# A minibinder on the sheet edge of a RimJ/RimL acetyltransferase

The starting design is a 63-residue minibinder that lays its first strand alongside a strand of the target, a RimJ/RimL family N-acetyltransferase from Paenibacillus. All structures and outcomes here are a structural model's predictions, plausible but untested by experiment.

Target sequence: MESFVIKALDGKKRNEEFPYIVYDKELKKIVGTTRYLRISEQSRNLNIGSTWYSPEVWRTKVNTECKYLLLKFAFEQWEAVRVELITTPDNTRSQKAIERLGAVREGIFRKKYNQRDYIIYSVIDDEWKCVKERLEGFLSDTGTSTRQEVDFMNIRCDCRT

Starting design: MFYLYDSDVIDDKDKKPVPENAERLFSDDDVTLYGLQKDGFLYVYEVDKDGKVISISTTELDQ

In silico complex, binder last:
């Protein structure tokens, strides 16, 4: 597990943003970015967002792997009680990806950012164990080798029980 | 396999236009992403729908 480098948030530079660059070892190139946003040490809340990936990696596990690492650090090391994820109402792909994690839809922020509406989702500390197991299941090759071309940006939210 | 590098935001006063040799990584109606690898550093430029550079982040490859 030395392929990933995550620095601790408690060495704060600013409480607002902490960006990451996503690099593909096989392609030897930058394939995207993601970040923590709106970091509140007082509330133990943060947002994971501003996430974009090159189409070259949309059929890979890159989004799932990044979310896993960022959520794991947030809950297990930074001791978050709440992690927020937002997207726009017209971004069905992002909505399905967030819902597939097991995040809870809380509502719509009306014109809160960039003069736009956003759908707000969250994962809380009580839920992290279940979300973690779900993400680890998606990242496992066991029983999923026939689905390894799951399109991240088009991840189907399959909440069938 | 993917690396997730933490990175630094380049200060607004140092913002520069996207270099001509940067690669367009992603584009939609709201944002365009460009990547540049130069001299052992990685750069990500985020450009809004009006062509304004809104963020530049950087890290050293193999830090």
């Amino acid at each position: 597990m030395e392929s990933f480098v995550i620095k601790a948030l408690d060495g704060k530079k600013r409480n607002e943003e902490f960006p990451y660059i996503v690099y593909d070892k096989e392609l030897k190139k930058i394939v995207g970015t993601t970040r923590y946003l709106r970091i509140s040490e007082q509330s133990r809340n943060l947002n994971i967002g501003s996430t974009w990936y090159s189409p070259e990696v949309w059929r890979t596990k890159v989004n799932t792997e990044c979310k896993y690492l960022l959520l794991k650090f947030a809950f297990e090391q930074w001791e978050a009680v709440r992690v927020e994820l937002i997207t726009t109402p017209d971004n069905t792909r992002s909505q399905k990806a967030i819902e597939r994690l097991g995040a809870v839809r809380e509502g719509i922020f009306r014109k809160k950012y960039n003069q736009r509406d956003y759908i707000i989702y969250s994962v809380i500390d009580d839920e992290w164990k279940c979300v973690k197991e779900r993400l680890e299941g998606f990242l496992s090759d066991t029983g999923t080798s026939t689905r390894q071309e799951v399109d991240f940006m088009n991840i189907r939210c399959d909440c069938r029980t | 396999m993917f690396y997730l590098y933490d990175s630094d935001v380049i200060d607004d006063k140092d913002k520069k236009p996207v270099p001509e040799n940067a690669e367009r990584l992603f584009s939609d109606d709201d944002v365009t992403l460009y990547g540049l690898q130069k001299d052992g550093f990685l750069y990500v430029y985020e450009v809004d729908k009006d062509g304004k550079v809104i963020s530049i982040s950087t890290t050293e490859l193999d830090q």

Binder Met1, Tyr3, Tyr5 and Ser7 form a ladder of backbone hydrogen bonds with target Lys25, Tyr23, Ile21 and Pro19. Between these rungs, binder Phe2 and Leu4 reach toward a target helix. The binder's other strands cover target Ile21, Ile30 and Trp52, with salt bridges around the rim. Each design below mutates the parent sequence, meaning the best binder so far.

## L4I and L25P

Binder Leu4 rests against target Ile6, Tyr20, Leu69 and Leu70, and binder Leu25 against target Ile30. Changing them to isoleucine and proline gives a large predicted loss, with no reliable placement on the target. Proline removes a backbone NH and may disrupt the binder's second strand, though isoleucine could also fit poorly.

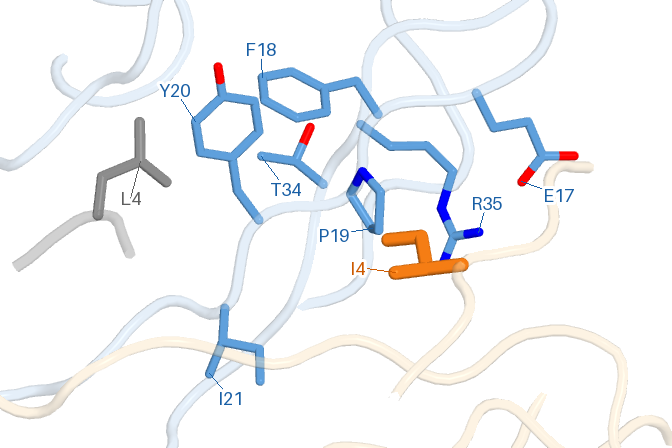
L4I overlaid on the parent pose, with the old side chain gray, the new one orange and target residues, including Tyr20 and Ile21, blue. These views use one predicted model apiece and draw its polar contacts as dashes; the text counts only contacts that most of the models share.

## F2I, L4I, D30Y and Y43L

Here L4I accompanies mutations of binder Phe2, which touches target residues including Val31, Val57 and Val62; binder Asp30, which pairs with target Arg116; and binder Tyr43, which grazes target Ile30. The predicted loss is large, and the binding mode becomes uncertain. Isoleucine branches close to the backbone and may not reach where phenylalanine and leucine do.

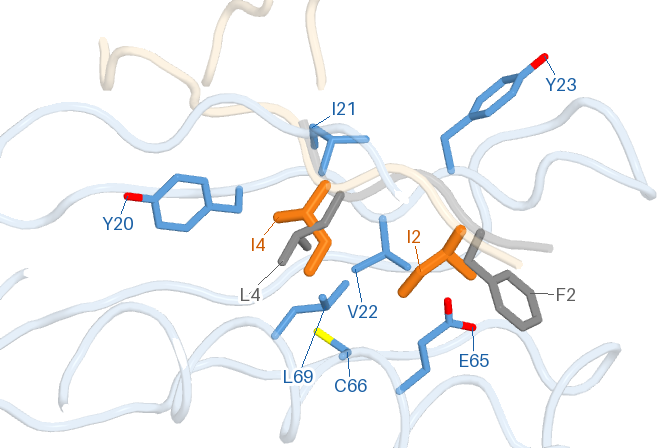
F2I and L4I near target Tyr20, Val22 and Leu69.

## F26Y and L33F

Binder Phe26 lies against target Trp52, Tyr53 and Trp58, and binder Leu33 against target Thr33 and Trp52. Adding a hydroxyl to one and making the other aromatic brings a large predicted gain, and this design becomes the parent sequence.

Both new rings settle on target Trp52, which binder Leu25 now also touches as binder Val31 lets go. A snugger aromatic setting for the tryptophan may outweigh the contacts given up, but neither mutation can be credited alone.

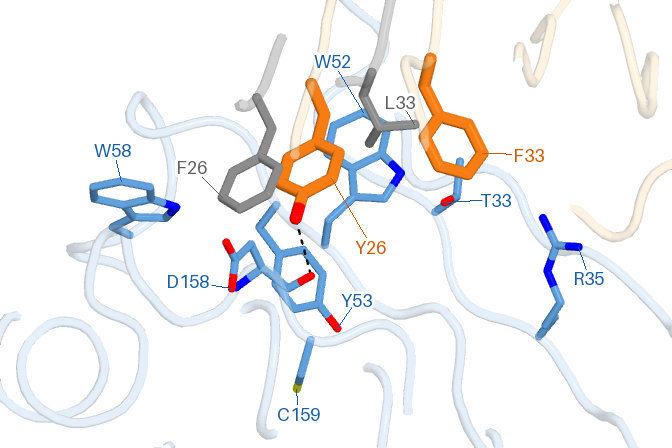
F26Y and L33F with target Thr33, Trp52, Tyr53 and Trp58.

## L4F, D8N, E23H and L36M

Binder Leu4 sits among target Tyr20, Leu69 and Leu70, and binder Glu23 pairs with target Lys29. Binder Asp8 has no stable partner, while binder Leu36 skims target Ile30. Mutating all four produces a large predicted loss and no dependable pose. Phenylalanine may crowd the leucine's site, and histidine probably weakens the charge pairing.

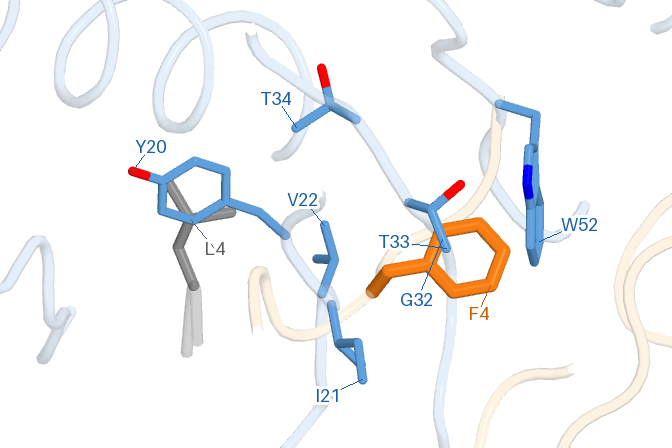
L4F overlaid on the parent pose, near target Tyr20, Ile21 and Val22.

## F2M, D30L, L42I and E46Y

In the parent sequence, Phe2 touches target Met1 and Val62, and binder Leu42 contacts target Ile21, Tyr23 and Ile30. Binder Asp30 and Glu46 pair with target Arg116 and Arg35. A large predicted loss follows their replacement.

Binder Met2 still reaches target Val62, and binder Tyr46 hydrogen-bonds to target Thr33 and Arg35. However, both original salt bridges go, and binder Ile42 misses target Ile30. A new bridge from binder Asp29 to target Arg116 apparently cannot compensate.

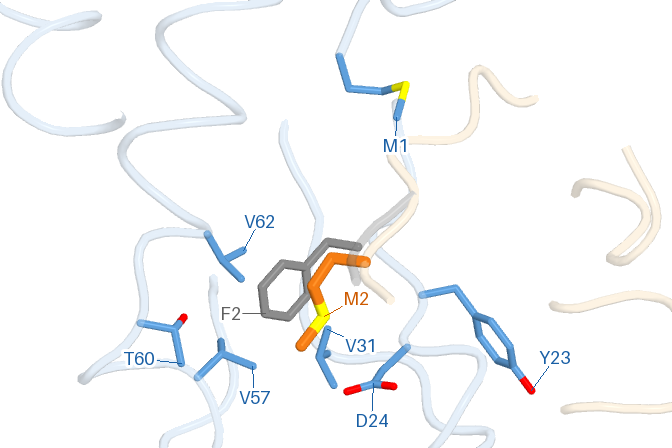
F2M among target Asp24, Val57 and Val62.

## Y3H and F33L

Binder Tyr3, which leans on target Phe4 and Lys25, becomes histidine, and binder Phe33, on target Trp52, reverts to leucine. The result is a large predicted loss, without a trustworthy complex. Removing a ring from the tryptophan may contribute, but the starting design docks with leucine there, so the histidine or the combination probably matters too.

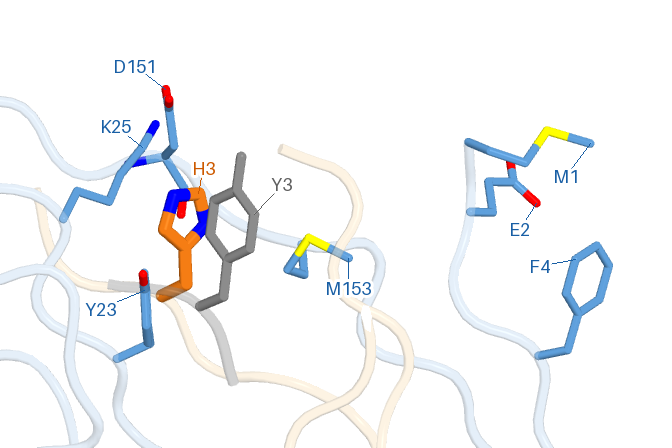
Y3H beside target Phe4, Tyr23 and Lys25.

## D6T, L42F, S57P and L61M

Binder Asp6, Ser57 and Leu61 touch target Tyr20, Pro19 and Tyr23 respectively, and binder Leu42 occupies the patch around target Ile30. Together these mutations cause a large predicted loss, leaving the pose unresolved. Proline within the binder's fifth strand and a bulky ring at position 42 are both plausible causes.

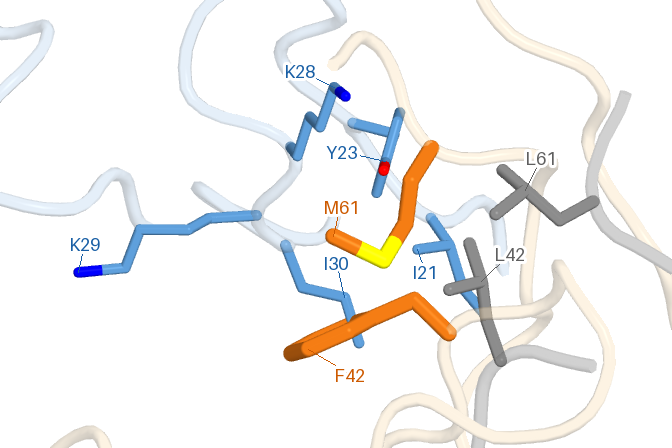
L42F and L61M overlaid on the parent pose, with target Ile21, Tyr23 and Ile30.

## F2Y, Y3R, V44I and T59S

Binder Phe2 contacts target Met1 and Val62, and binder Tyr3 target Phe4 and Lys25. Binder Val44 covers target Ile21, Ile30 and Thr33, while binder Thr59 brushes target Ile21. This design shows a large predicted loss.

Binder Tyr2 gains a hydrogen bond to target Thr60, but binder Arg3 brings positive charge near target Lys25. Binder Ile44 loses target Thr33, and binder Glu46 parts from target Arg35, suggesting that the sheet sits less well.

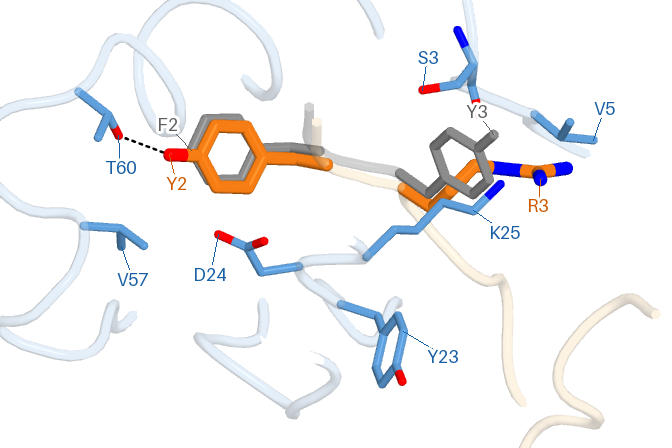
F2Y and Y3R with target Asp24, Lys25 and Thr60.

## Y3F, L4D, Y5F and E23R

Binder Tyr3, on target Phe4 and Lys25, and binder Tyr5, on target Tyr23, lose their hydroxyls. Binder Leu4 becomes acidic, and binder Glu23, the partner of target Lys29, reverses charge. The model returns a large predicted loss and cannot place the binder convincingly. Burying aspartate against target Leu69 and Leu70 would be costly, and arginine would likely repel the lysine.

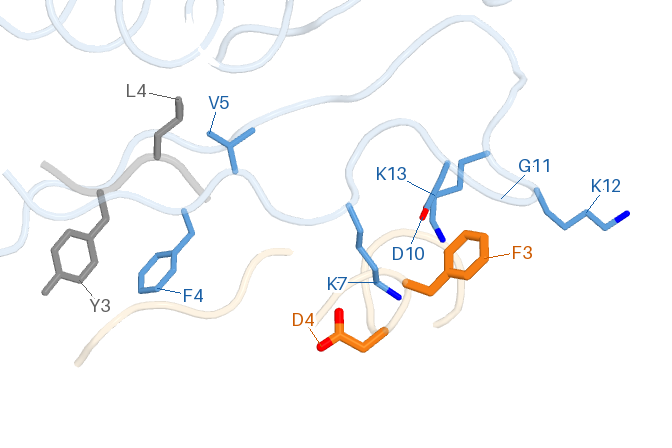
Y3F and L4D overlaid on the parent pose, near target Phe4, Val5 and Lys7.

## Y3K and D6R

Two basic residues enter the first strand, replacing binder Tyr3, against target Phe4 and Lys25, and binder Asp6, against target Tyr20. This yields a predicted gain, and both mutations pass into the parent sequence.

Binder Arg6 spans target Phe18 and Tyr20, and its long chain and flat cationic tip are well suited to aromatic rings. Binder Lys3 keeps the backbone bond to target Tyr23 despite the like charge of target Lys25. The arginine seems the likelier contributor, although it is not tested alone.

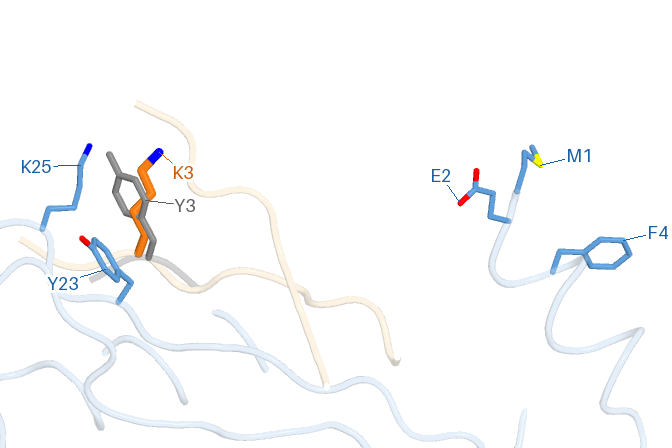
Y3K beside target Phe4, Tyr23 and Lys25.

## S27E and S57E

Glutamate replaces binder Ser27, which has no lasting target contact, and binder Ser57, which touches target Pro19. The pair comes out as a predicted loss.

Binder Glu57 meets target Ile21 and forms a salt bridge with target Arg35, but the pose shifts. Binder Tyr26 and Asp28 release target Arg156, and binder Val9 leaves target Pro19. The new bridge may cost more in displaced contacts than it supplies.

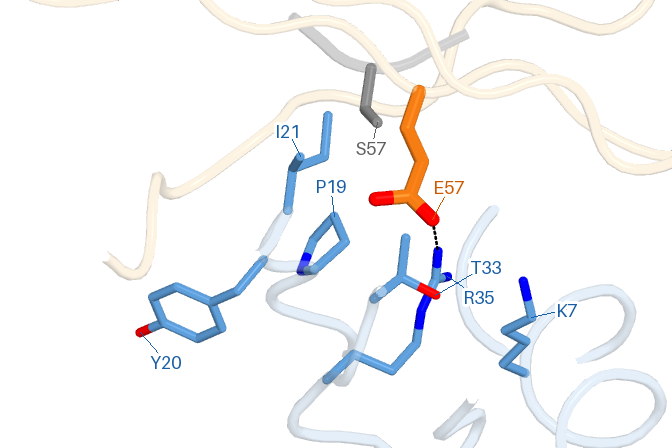
S57E with target Pro19, Ile21 and Arg35.

## F2P and S7N

Binder Phe2 now nestles among target Val22, Val62, Glu65 and Cys66, while binder Ser7 hydrogen-bonds to the backbone of target Pro19 and touches target Ile21. With proline and asparagine in their places, there is a large predicted loss and no credible docking. Both ends of the strand pairing are probably disturbed, and the aromatic anchor is gone.

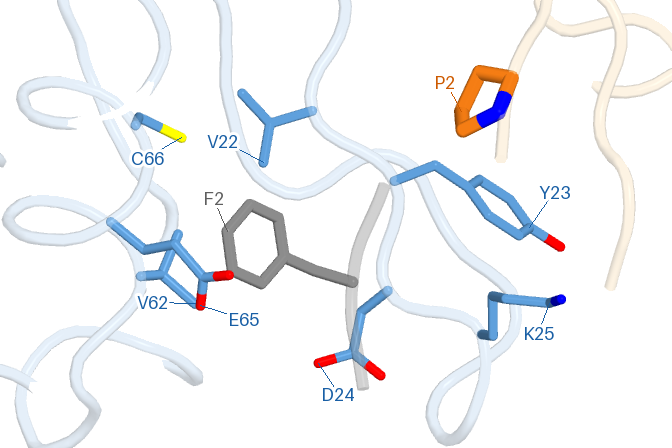
F2P overlaid on the parent pose, among target Val22, Val62 and Glu65.

## D30Y and L42E

Tyrosine replaces binder Asp30, the partner of target Arg116, and glutamate replaces binder Leu42 against target Ile21, Tyr23 and Ile30. These mutations incur a large predicted loss. Binder Tyr30 still hydrogen-bonds to the arginine, but binder Glu42 retains only target Ile30. A carboxylate is probably a poor match for this nonpolar patch.

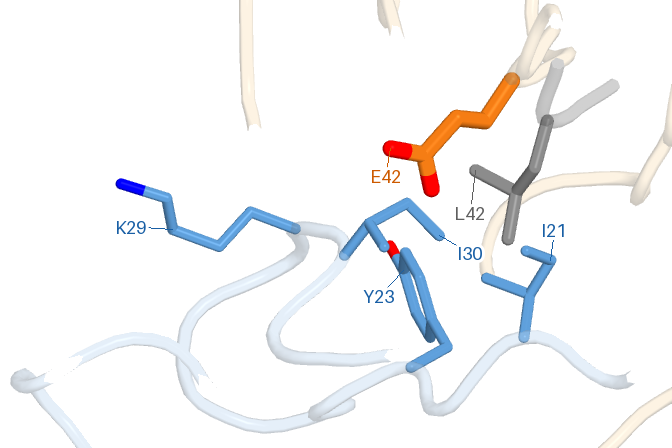
L42E facing target Ile21, Tyr23 and Ile30.

## R6P and L42F

Binder Arg6, lying on target Phe18 and Tyr20, becomes proline, and binder Leu42, on the same nonpolar patch, becomes phenylalanine. The predicted loss is a large one.

Binder Pro6 touches target Phe4 and Tyr20, and neighboring binder Ser7 loses its side-chain hydrogen bond to target Pro19, hinting at a distorted strand. Binder Phe42 keeps only target Ile30, as glutamate does, so shape seems to matter here as well as hydrophobicity.

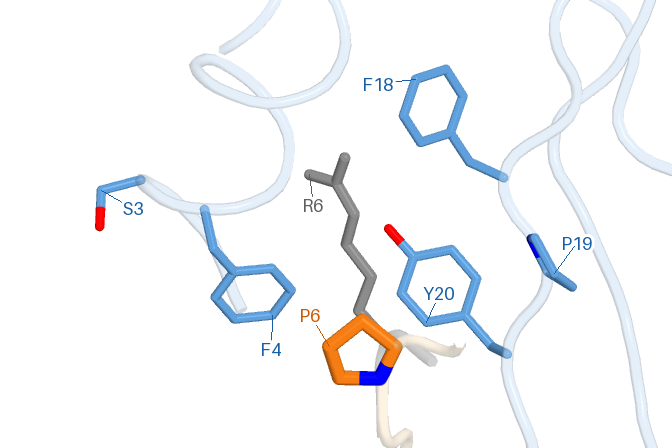
R6P near target Phe4, Phe18 and Tyr20.

## L4S and E46L

Binder Leu4, against target Tyr20, Leu69 and Leu70, shrinks to serine, and binder Glu46, paired with target Arg35 and Arg160, becomes leucine. What follows is a large predicted loss, with no well-defined pose. The design likely suffers from giving up a hydrophobic anchor and charge pairing at once.

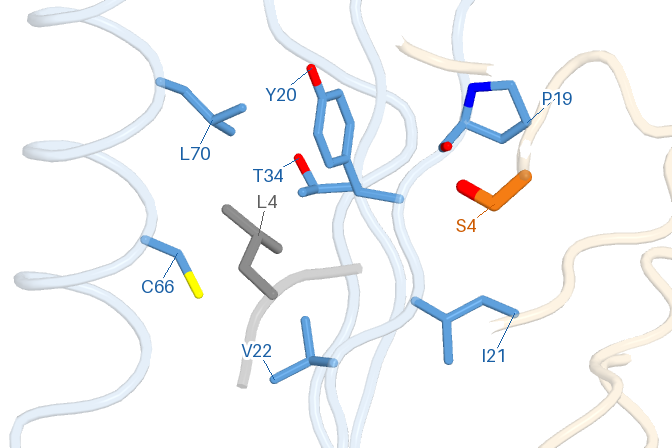
L4S overlaid on the parent pose, with target Tyr20, Val22 and Leu70.

## M1S, F2Y, D8E and D62E

Binder Met1 contacts target Lys25 and Glu26, and binder Phe2 sits among target Val22, Val62, Glu65 and Cys66. Binder Asp8 and Asp62 lie in loops without regular partners. The four mutations deliver a predicted gain and are kept.

Binder Ser1 hydrogen-bonds to target Lys25. Binder Tyr2 lies against target Asp24, Val31, Val62 and Glu65 and hydrogen-bonds to target Thr60. These polar additions may explain the gain, but the same threonine bond forms in the earlier F2Y design, a large predicted loss, so accompanying mutations evidently matter.

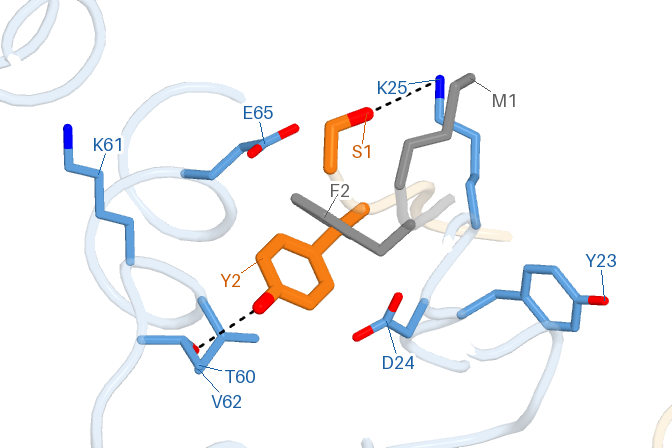
F2Y and M1S with target Lys25, Thr60, Val62 and Glu65.

## The resulting design and what the target wants

The best design carries M1S, F2Y, Y3K, D6R, D8E, F26Y, L33F and D62E. It represents a large predicted gain over the start, with a confidently modelled interface.

Final sequence: SYKLYRSEVIDDKDKKPVPENAERLYSDDDVTFYGLQKDGFLYVYEVDKDGKVISISTTELEQ

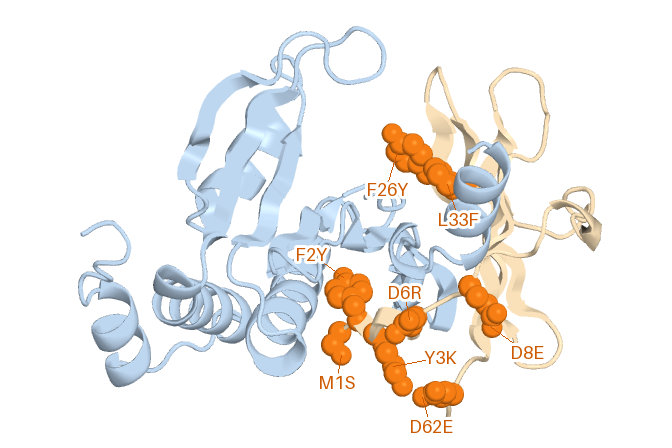
The whole final complex, with the target pale blue, the binder pale orange and side chains that differ from the start as orange spheres.

The predictions favor an unbroken first strand paired with the target from Pro19 to Lys25. Along it, they favor an aromatic ring at binder position 2, facing target Val62, and leucine at position 4, facing target Leu69 and Leu70. Every design replacing that leucine loses its pose, though always alongside other mutations. Binder Lys3 and Arg6 are favored as a pair, with the arginine on target Phe18 and Tyr20.

Across the binder's sheet, the preferred arrangement puts Tyr26 and Phe33 together on target Trp52, and keeps binder Leu42 and Val44 over target Ile21 and Ile30. At the rim, binder Glu23 stays paired with target Lys29, whereas the bridge to target Arg116 appears dispensable.

Since no mutation is tried alone, the cautions are inferences. The predictions argue against proline in the binder's strands, against polar, aromatic or beta-branched replacements for its leucines at 4 and 42, and against new salt bridges that come at the price of a shifted pose.